The target is an ester cyclase from Bacteroidota, possibly a single domain of it.

Target sequence: MENKETNALMKLFVEFINTANPELADQLISQEAVFYVPGNPEPMVGPQGYLTIINMMRAGFPDVQWSPDQILIDNNKAAVRFTMKGTHGADFFGIPATQRSIEVKAMNFYSFENGKIIEEYGMPDLLGLLLQIGGKVSS

Starting binder: DDDDDDEEKLFKSMLFLARKAFEIYELMVRLASDDDKEEIRENLLRALRSFVRVYRFLTKNERLIRRYERAVRRMIRDAGVDYDDDEVFGDQ

Predicted starting complex, target first:
């Protein structure tokens, strides 16, 4: 509702994504929330949907952490610039573990309803990530 | 449905994500300090490049690829974002 409340919720959300804590997911994410992943026309839904997304990243990068470089709040809306860091410790997009460190940027938008996230859109640097681990996107 | 609907669904979903990237960009530019605006622009362009490369990878339909890239170019121009075309649409 107010900027201070939205900011507090966003900080707890950063803790959630960095721990994959399912109790925090249930606390912060609406059962009706929708999340869109590039290349998948069907949205992920609810706390379980979001956990699937972050656990997919953690499968390739078990130590992944997101640091918010900037959190911008407009009432019940937030835009966040993230730095994502991790170590390529398992297969990711068909690229076997390289043990390379990655550091990429992302920008995400969040909308809140009744103190919970109802909608998220992301601008991940997926290509930058793949290039850092030595992958190529070829035809 | 196992016809060409999957190809249309992918095109529409990837176009939807590109449009949403500009909504995020505009919110961030509105709220951010002037010192941050160059990095926000760079993040937008890198994200759009990722969407273009993902779409090229997922479809081999050259007509749809050209159509998607034309739409993204129009979005960049309509937003008034300065960019080098190869920054988003260049071959790697």
């Amino acid at each position: 509702m107010e900027n201070k409340e939205t900011n507090a919720l966003m900080k707890l959300f950063v803790e959630f994504i960095n721990t994959a804590n399912p109790e925090l997911a249930d606390q912060l994410i609406s059962q009706e929330a929708v999340f869109y992943v590039p290349g998948n026309p069907e949205p992920m839904v609810g706390p379980q949907g979001y956990l699937t997304i972050i656990n997919m990243m953690r499968a390739g990068f078990p130590d992944v952490q997101w640091s918010p470089d900037q959190i911008l709040i407009d009432n019940n809306k937030a835009a966040v610039r993230f730095t994502m860091k991790g170590t390529h410790g398992a297969d990711f997009f068909g690229i076997p573990a390289t043990q390379r460190s990655i550091e990429v940027k992302a920008m995400n938008f969040y909308s809140f309803e009744n103190g919970k996230i109802i909608e998220e859109y992301g601008m991940p640097d997926l290509l930058g990530l793949l290039l850092q681990i030595g992958g190529k996107v070829s035809s | 449905d196992d016809d060409d609907d999957d190809e249309e669904k992918l095109f529409k979903s990837m176009l939807f994500l590109a449009r949403k990237a500009f909504e995020i960009y505009e919110l961030m530019v509105r709220l951010a300090s002037d010192d941050d605006k160059e990095e926000i622009r760079e993040n937008l362009l890198r994200a759009l490049r990722s969407f273009v490369r993902v779409y090229r990878f997922l479809t081999k339909n050259e007509r749809l690829i050209r159509r998607y890239e034309r739409a993204v170019r129009r979005m960049i121009r309509d937003a008034g974002v300065d960019y080098d075309d190869d920054e988003v649409f260049g071959d790697q």

Every structure and binding outcome here comes from computation, not experiment.

Problem: Does the mutant with phenylalanine in place of the binder's Leu27 gain or lose predicted affinity?

Solution: It gains a great deal and becomes the running best. Leucine, in helix 1, rests against target Ala79 and Phe109. The larger ring also reaches Asp74, Lys77 and Ala78, probably covering these strands more fully.

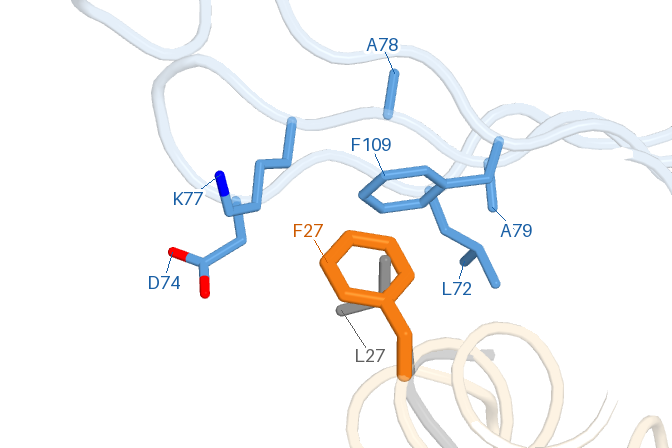
Phenylalanine (orange) in place of Leu27 (gray), with target Asp74, Lys77, Ala79 and Phe109 (blue). In every panel, a dashed line is a polar contact in that particular model; the discussion ignores those that don't recur across predictions.

Problem: Is the mutant with alanine in place of both Phe16 and Phe51, and glutamate in place of Leu44, a stronger predicted binder?

Solution: No, it is far weaker. Binder Phe16 had touched target Tyr36 and Tyr121, Leu44 had touched Met123, and Phe51 Pro38 and Pro124. Stripping hydrophobic surface from both helices is a likely cause, but the mutant has no reliable docked structure to inspect.

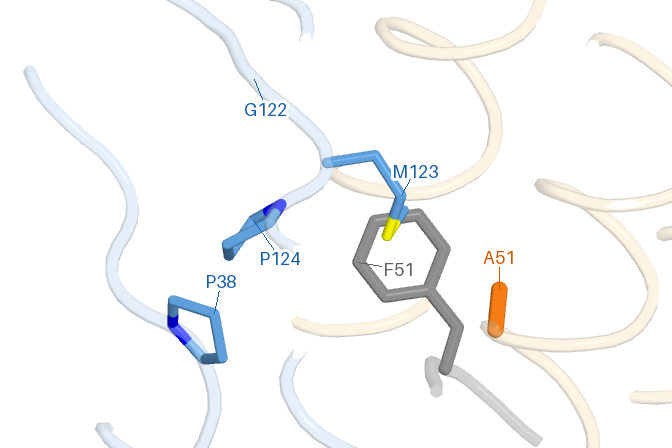
Alanine in place of Phe51, with target Pro38, Met123 and Pro124.

Problem: With tyrosine in place of Phe27, how well is the binder predicted to bind?

Solution: Much less well than the running best. Tyrosine hydrogen-bonds to the backbone of target Asp74, but loses Ala78, and binder Arg30 loses its salt bridge to Asp74. The hydroxyl seems to disturb more than it contributes.

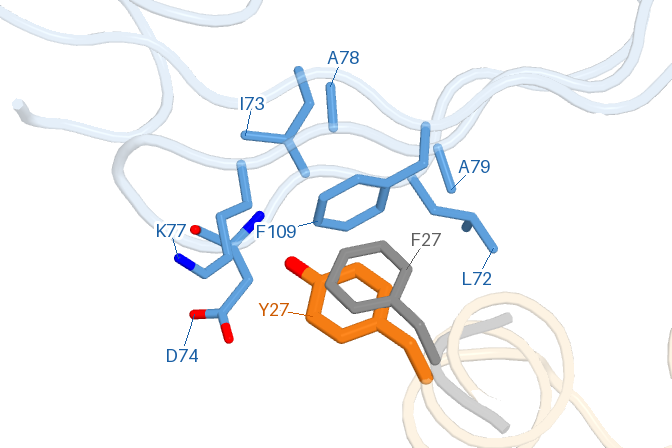
Tyrosine in place of Phe27, with target Asp74, Lys77, Ala78 and Phe109.

Problem: Does predicted affinity rise or fall with arginine in place of Lys9 and serine in place of Ala47?

Solution: Neither, so the running best stands. Arginine, long and positive like lysine, still lies against target Pro41. Serine, in helix 2, keeps target Met123 and gives up Pro124 at no evident cost.

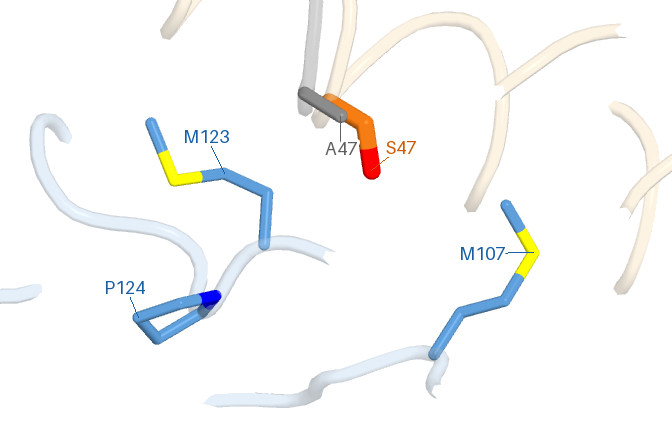
Serine in place of Ala47, with target Met123 and Pro124.

Problem: Is the mutant with arginine in place of Lys9, and valine in place of both Ala47 and Asp91, a stronger predicted binder?

Solution: No, it binds about as well, and is not kept. Binder Val47 trades target Pro124 for Met107, Arg9 retains Pro41, and the tail's position 91 remains peripheral. Gains and losses elsewhere, including binder Asp36's broken salt bridge, may cancel.

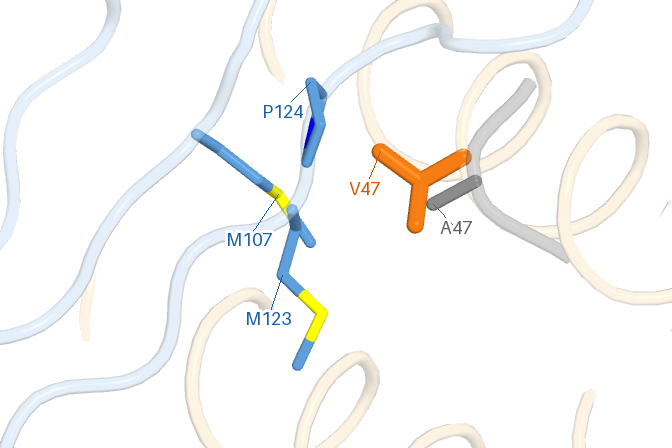
Valine in place of Ala47, with target Met107, Met123 and Pro124.

Problem: What binding is expected with tyrosine in place of Lys9, valine in place of Ile40 and phenylalanine in place of Leu58?

Solution: Far poorer binding. The original residues met target Pro41, Met107 and Gly39, respectively. Bulky rings might crowd the target's loop, but with no trustworthy model of this complex, the cause stays open.

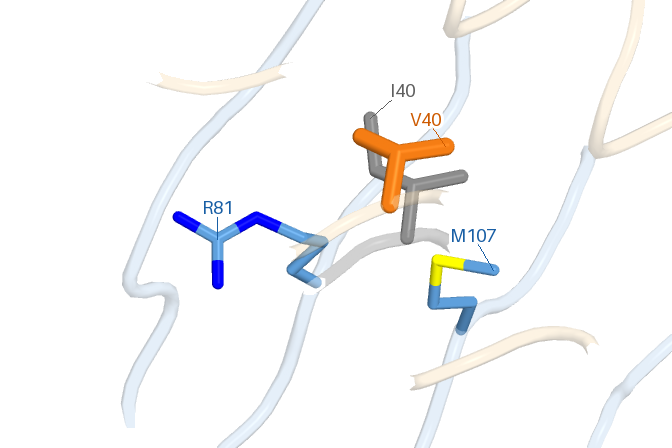
Valine in place of Ile40, with target Arg81 and Met107.

Problem: Does the mutant with asparagine in place of Asp36 and serine in place of Glu39 gain or lose predicted affinity?

Solution: It loses heavily. Both helix 2 acids formed salt bridges with target Arg81; Glu39 also paired with Lys105, and Asp36 hydrogen-bonded to Gln70. The neutral replacements hardly reach the target, suggesting that this positive patch needs opposing charge.

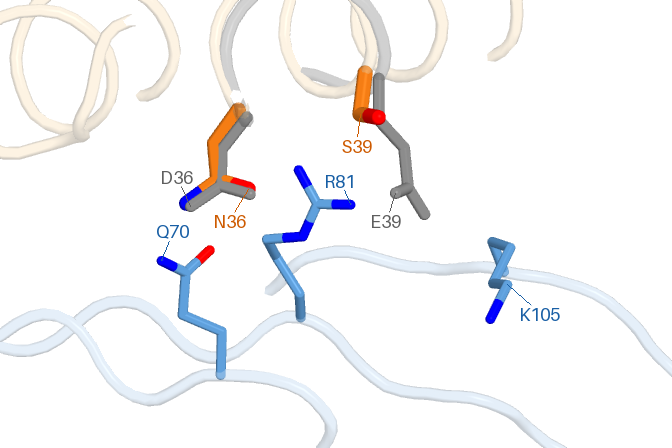
Asparagine in place of Asp36 and serine in place of Glu39, with target Gln70, Arg81 and Lys105.

Problem: Is the mutant with phenylalanine in place of Arg53, serine in place of Asn61 and asparagine in place of Gln92 a stronger predicted binder?

Solution: Yes, and all three edits join the running best. Where arginine only grazed the target, Phe53 in helix 2 nestles against its hydrophobic Leu127, Leu130 and Val137. Binder loop positions 61 and 92 make little or no contact either way, so the ring is the likeliest contributor, though it is not tested alone.

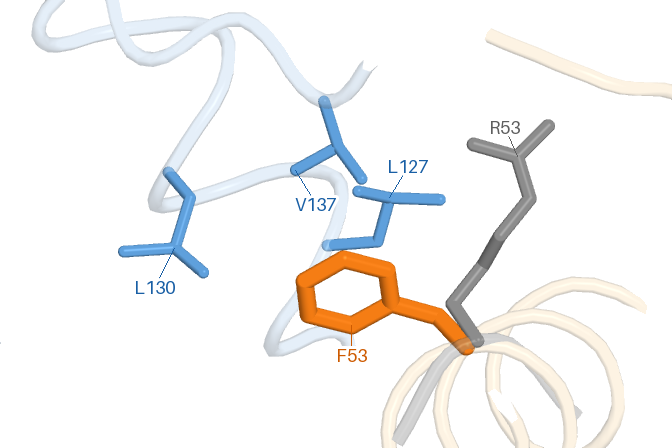
Phenylalanine in place of Arg53, with target Leu127, Leu130 and Val137.

Problem: With glutamate in place of Asp91, how well should the binder bind?

Solution: Probably about as well as before, so aspartate stays. Neither acid holds a lasting target contact from the tail. Binder Phe53 slips off target Val137 without apparent penalty.

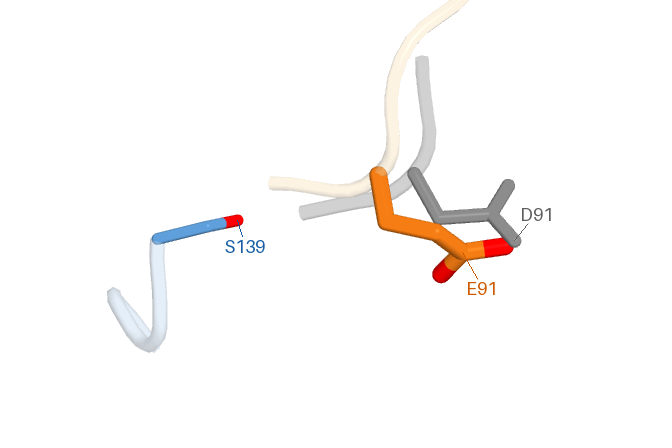
Glutamate in place of Asp91, with target Ser139.

Problem: Does predicted affinity rise or fall with glutamine in place of Val54?

Solution: Neither, so valine stays. The longer glutamine reaches from helix 2 to target Leu126, which valine only brushed. Binder Ser50 gains a hydrogen bond while Asn43 loses one, perhaps an even exchange.

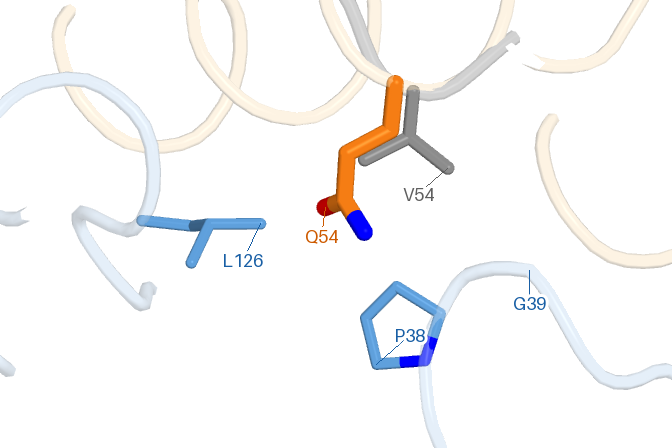
Glutamine in place of Val54, with target Pro38, Gly39 and Leu126.

Problem: Is the mutant with methionine in place of Leu10, tyrosine in place of Phe16 and glutamine in place of Ala32 a stronger predicted binder?

Solution: No, it is weaker. Binder Met10 adds target Pro41, but Tyr16 keeps only Tyr36, losing Tyr121. Binder Gln32 hydrogen-bonds to target Gln70 while Asp36 stops doing so. Lost aromatic packing may outweigh the additions.

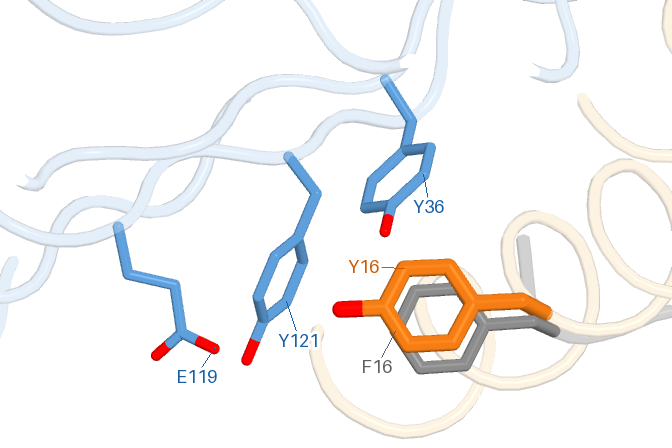
Tyrosine in place of Phe16, with target Tyr36, Glu119 and Tyr121.

Problem: What binding is expected with valine in place of Lys9, aspartate in place of Leu17 and leucine in place of Lys20?

Solution: Much weaker binding. Binder Val9 and Leu20 keep target Pro41 and Tyr121, respectively. Asp17 hydrogen-bonds to the backbone of target Gly39, but puts a charge against nonpolar Pro38, plausibly a costly burial. Nearby, binder Met14 loses Pro38 and Phe16 loses Tyr121.

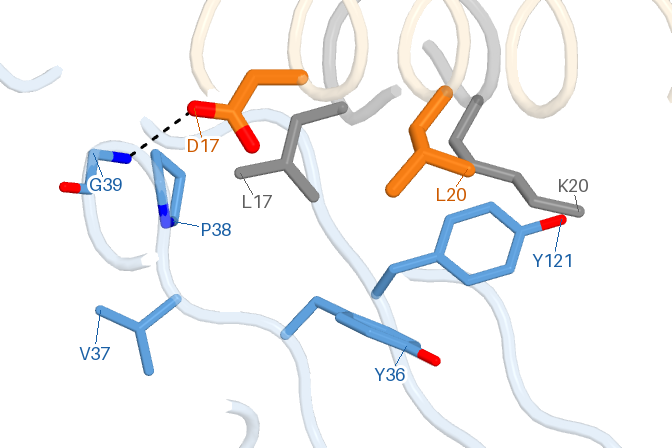
Aspartate in place of Leu17 and leucine in place of Lys20, with target Pro38, Gly39 and Tyr121.

Problem: Does the mutant with lysine in place of Ser13, phenylalanine in place of Ala32 and isoleucine in place of Asn92 gain or lose predicted affinity?

Solution: It loses a great deal. Each replacement touches more of the target: Lys13 adds Tyr36, Phe32 meets Leu72 and Arg81, and Ile92 meets Leu127 and Leu131. Yet binder Ala21, Phe27 and Met28 each lose a partner, so the added bulk may unseat helix 1.

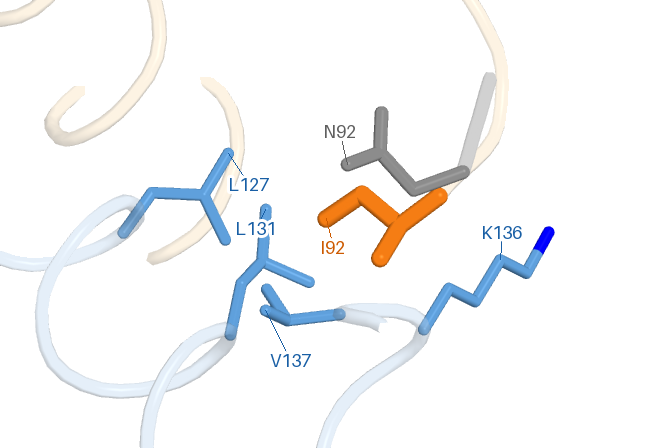
Isoleucine in place of Asn92, with target Leu127 and Leu131.

Problem: Is the mutant with leucine in place of Asn43 and valine in place of Ala47 a stronger predicted binder?

Solution: Yes, and both edits join the running best. Leucine forgoes asparagine's hydrogen bond to the backbone of target Met123, but keeps Ala106 and Met107 and adds Arg81 and Lys105, whose long stems suit a nonpolar neighbour. Valine spans target Met107 and Met123. An earlier mutant containing it brought no gain, which hints at leucine or the pairing.

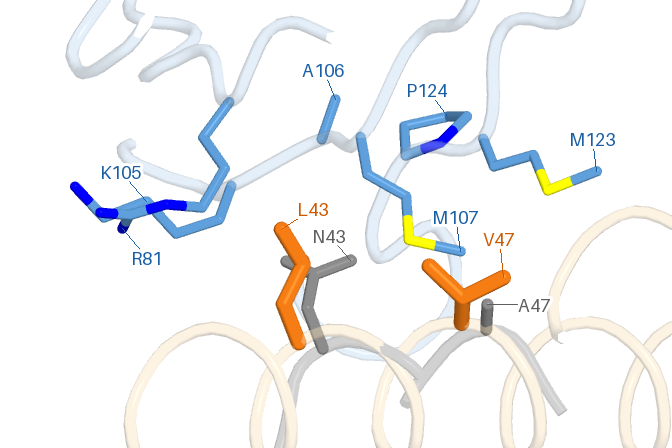
Leucine in place of Asn43 and valine in place of Ala47, with target Arg81, Lys105, Met107 and Met123.

Problem: With glycine in place of Ala32, how well should the binder bind?

Solution: Probably about as well as before, so alanine stays. Either residue only skims target Gln70 and Leu72 from the loop between the helices, so the methyl group seems dispensable.

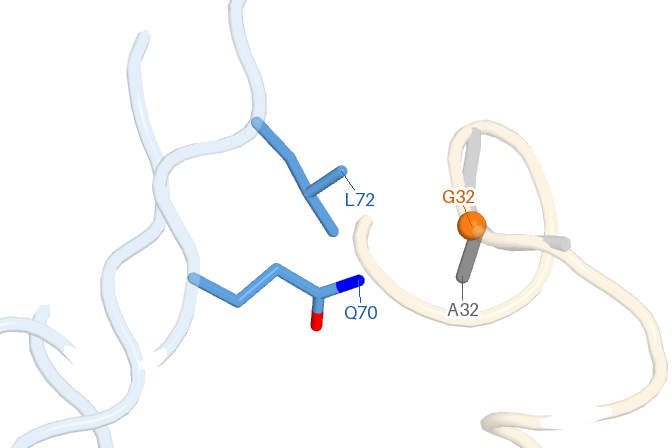
Glycine in place of Ala32, with target Gln70 and Leu72.

Problem: Does predicted affinity rise or fall with alanine in place of Phe27 and glutamine in place of Asn92?

Solution: It falls. Binder position 92 touches target Leu127 either way, but alanine abandons the ring's whole patch, from Asp74 to Phe109, and merely grazes Leu72. That vacancy is the probable cause.

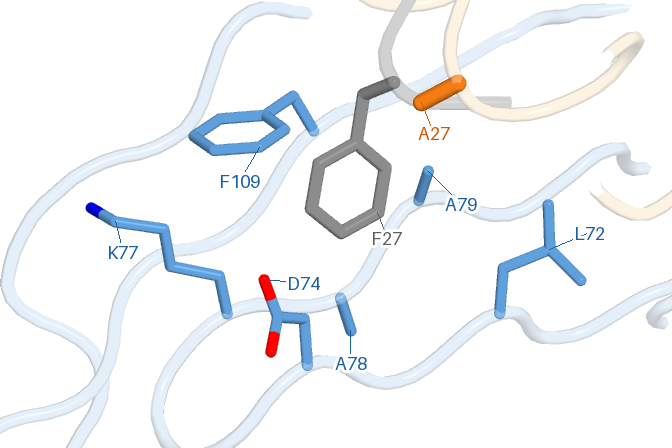
Alanine in place of Phe27, with target Asp74, Lys77, Ala79 and Phe109.

The best design overall carries Phe27, Leu43, Val47, Phe53, Ser61 and Asn92, and is predicted to bind far better than the start.

Final sequence: DDDDDDEEKLFKSMLFLARKAFEIYEFMVRLASDDDKEEIRELLLRVLRSFVFVYRFLTKSERLIRRYERAVRRMIRDAGVDYDDDEVFGDN

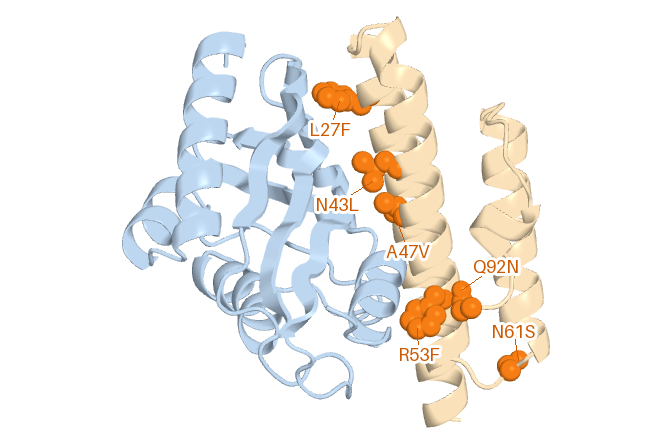
The final complex, with the target pale blue, the binder pale orange and changed side chains as orange spheres.

The predictions favor two helices with nonpolar faces and charged edges. The clearest preference is phenylalanine at binder position 27, against target Ala79 and Phe109, ahead of leucine or tyrosine. Combined edits support leucine and valine at 43 and 47 over target Met107, and phenylalanine at 53 against target Leu127 and Leu130. They also favor retaining binder Phe16, Leu17 and Phe51 around target Tyr36, Pro38 and Tyr121.

At the edges, the models favor acids at binder positions 36 and 39 facing target Arg81, and retain binder Arg30's salt bridge with target Asp74. They argue against neutralizing those acids, shrinking the aromatic residues, putting charge on the nonpolar face, or adding bulk that displaces existing contacts.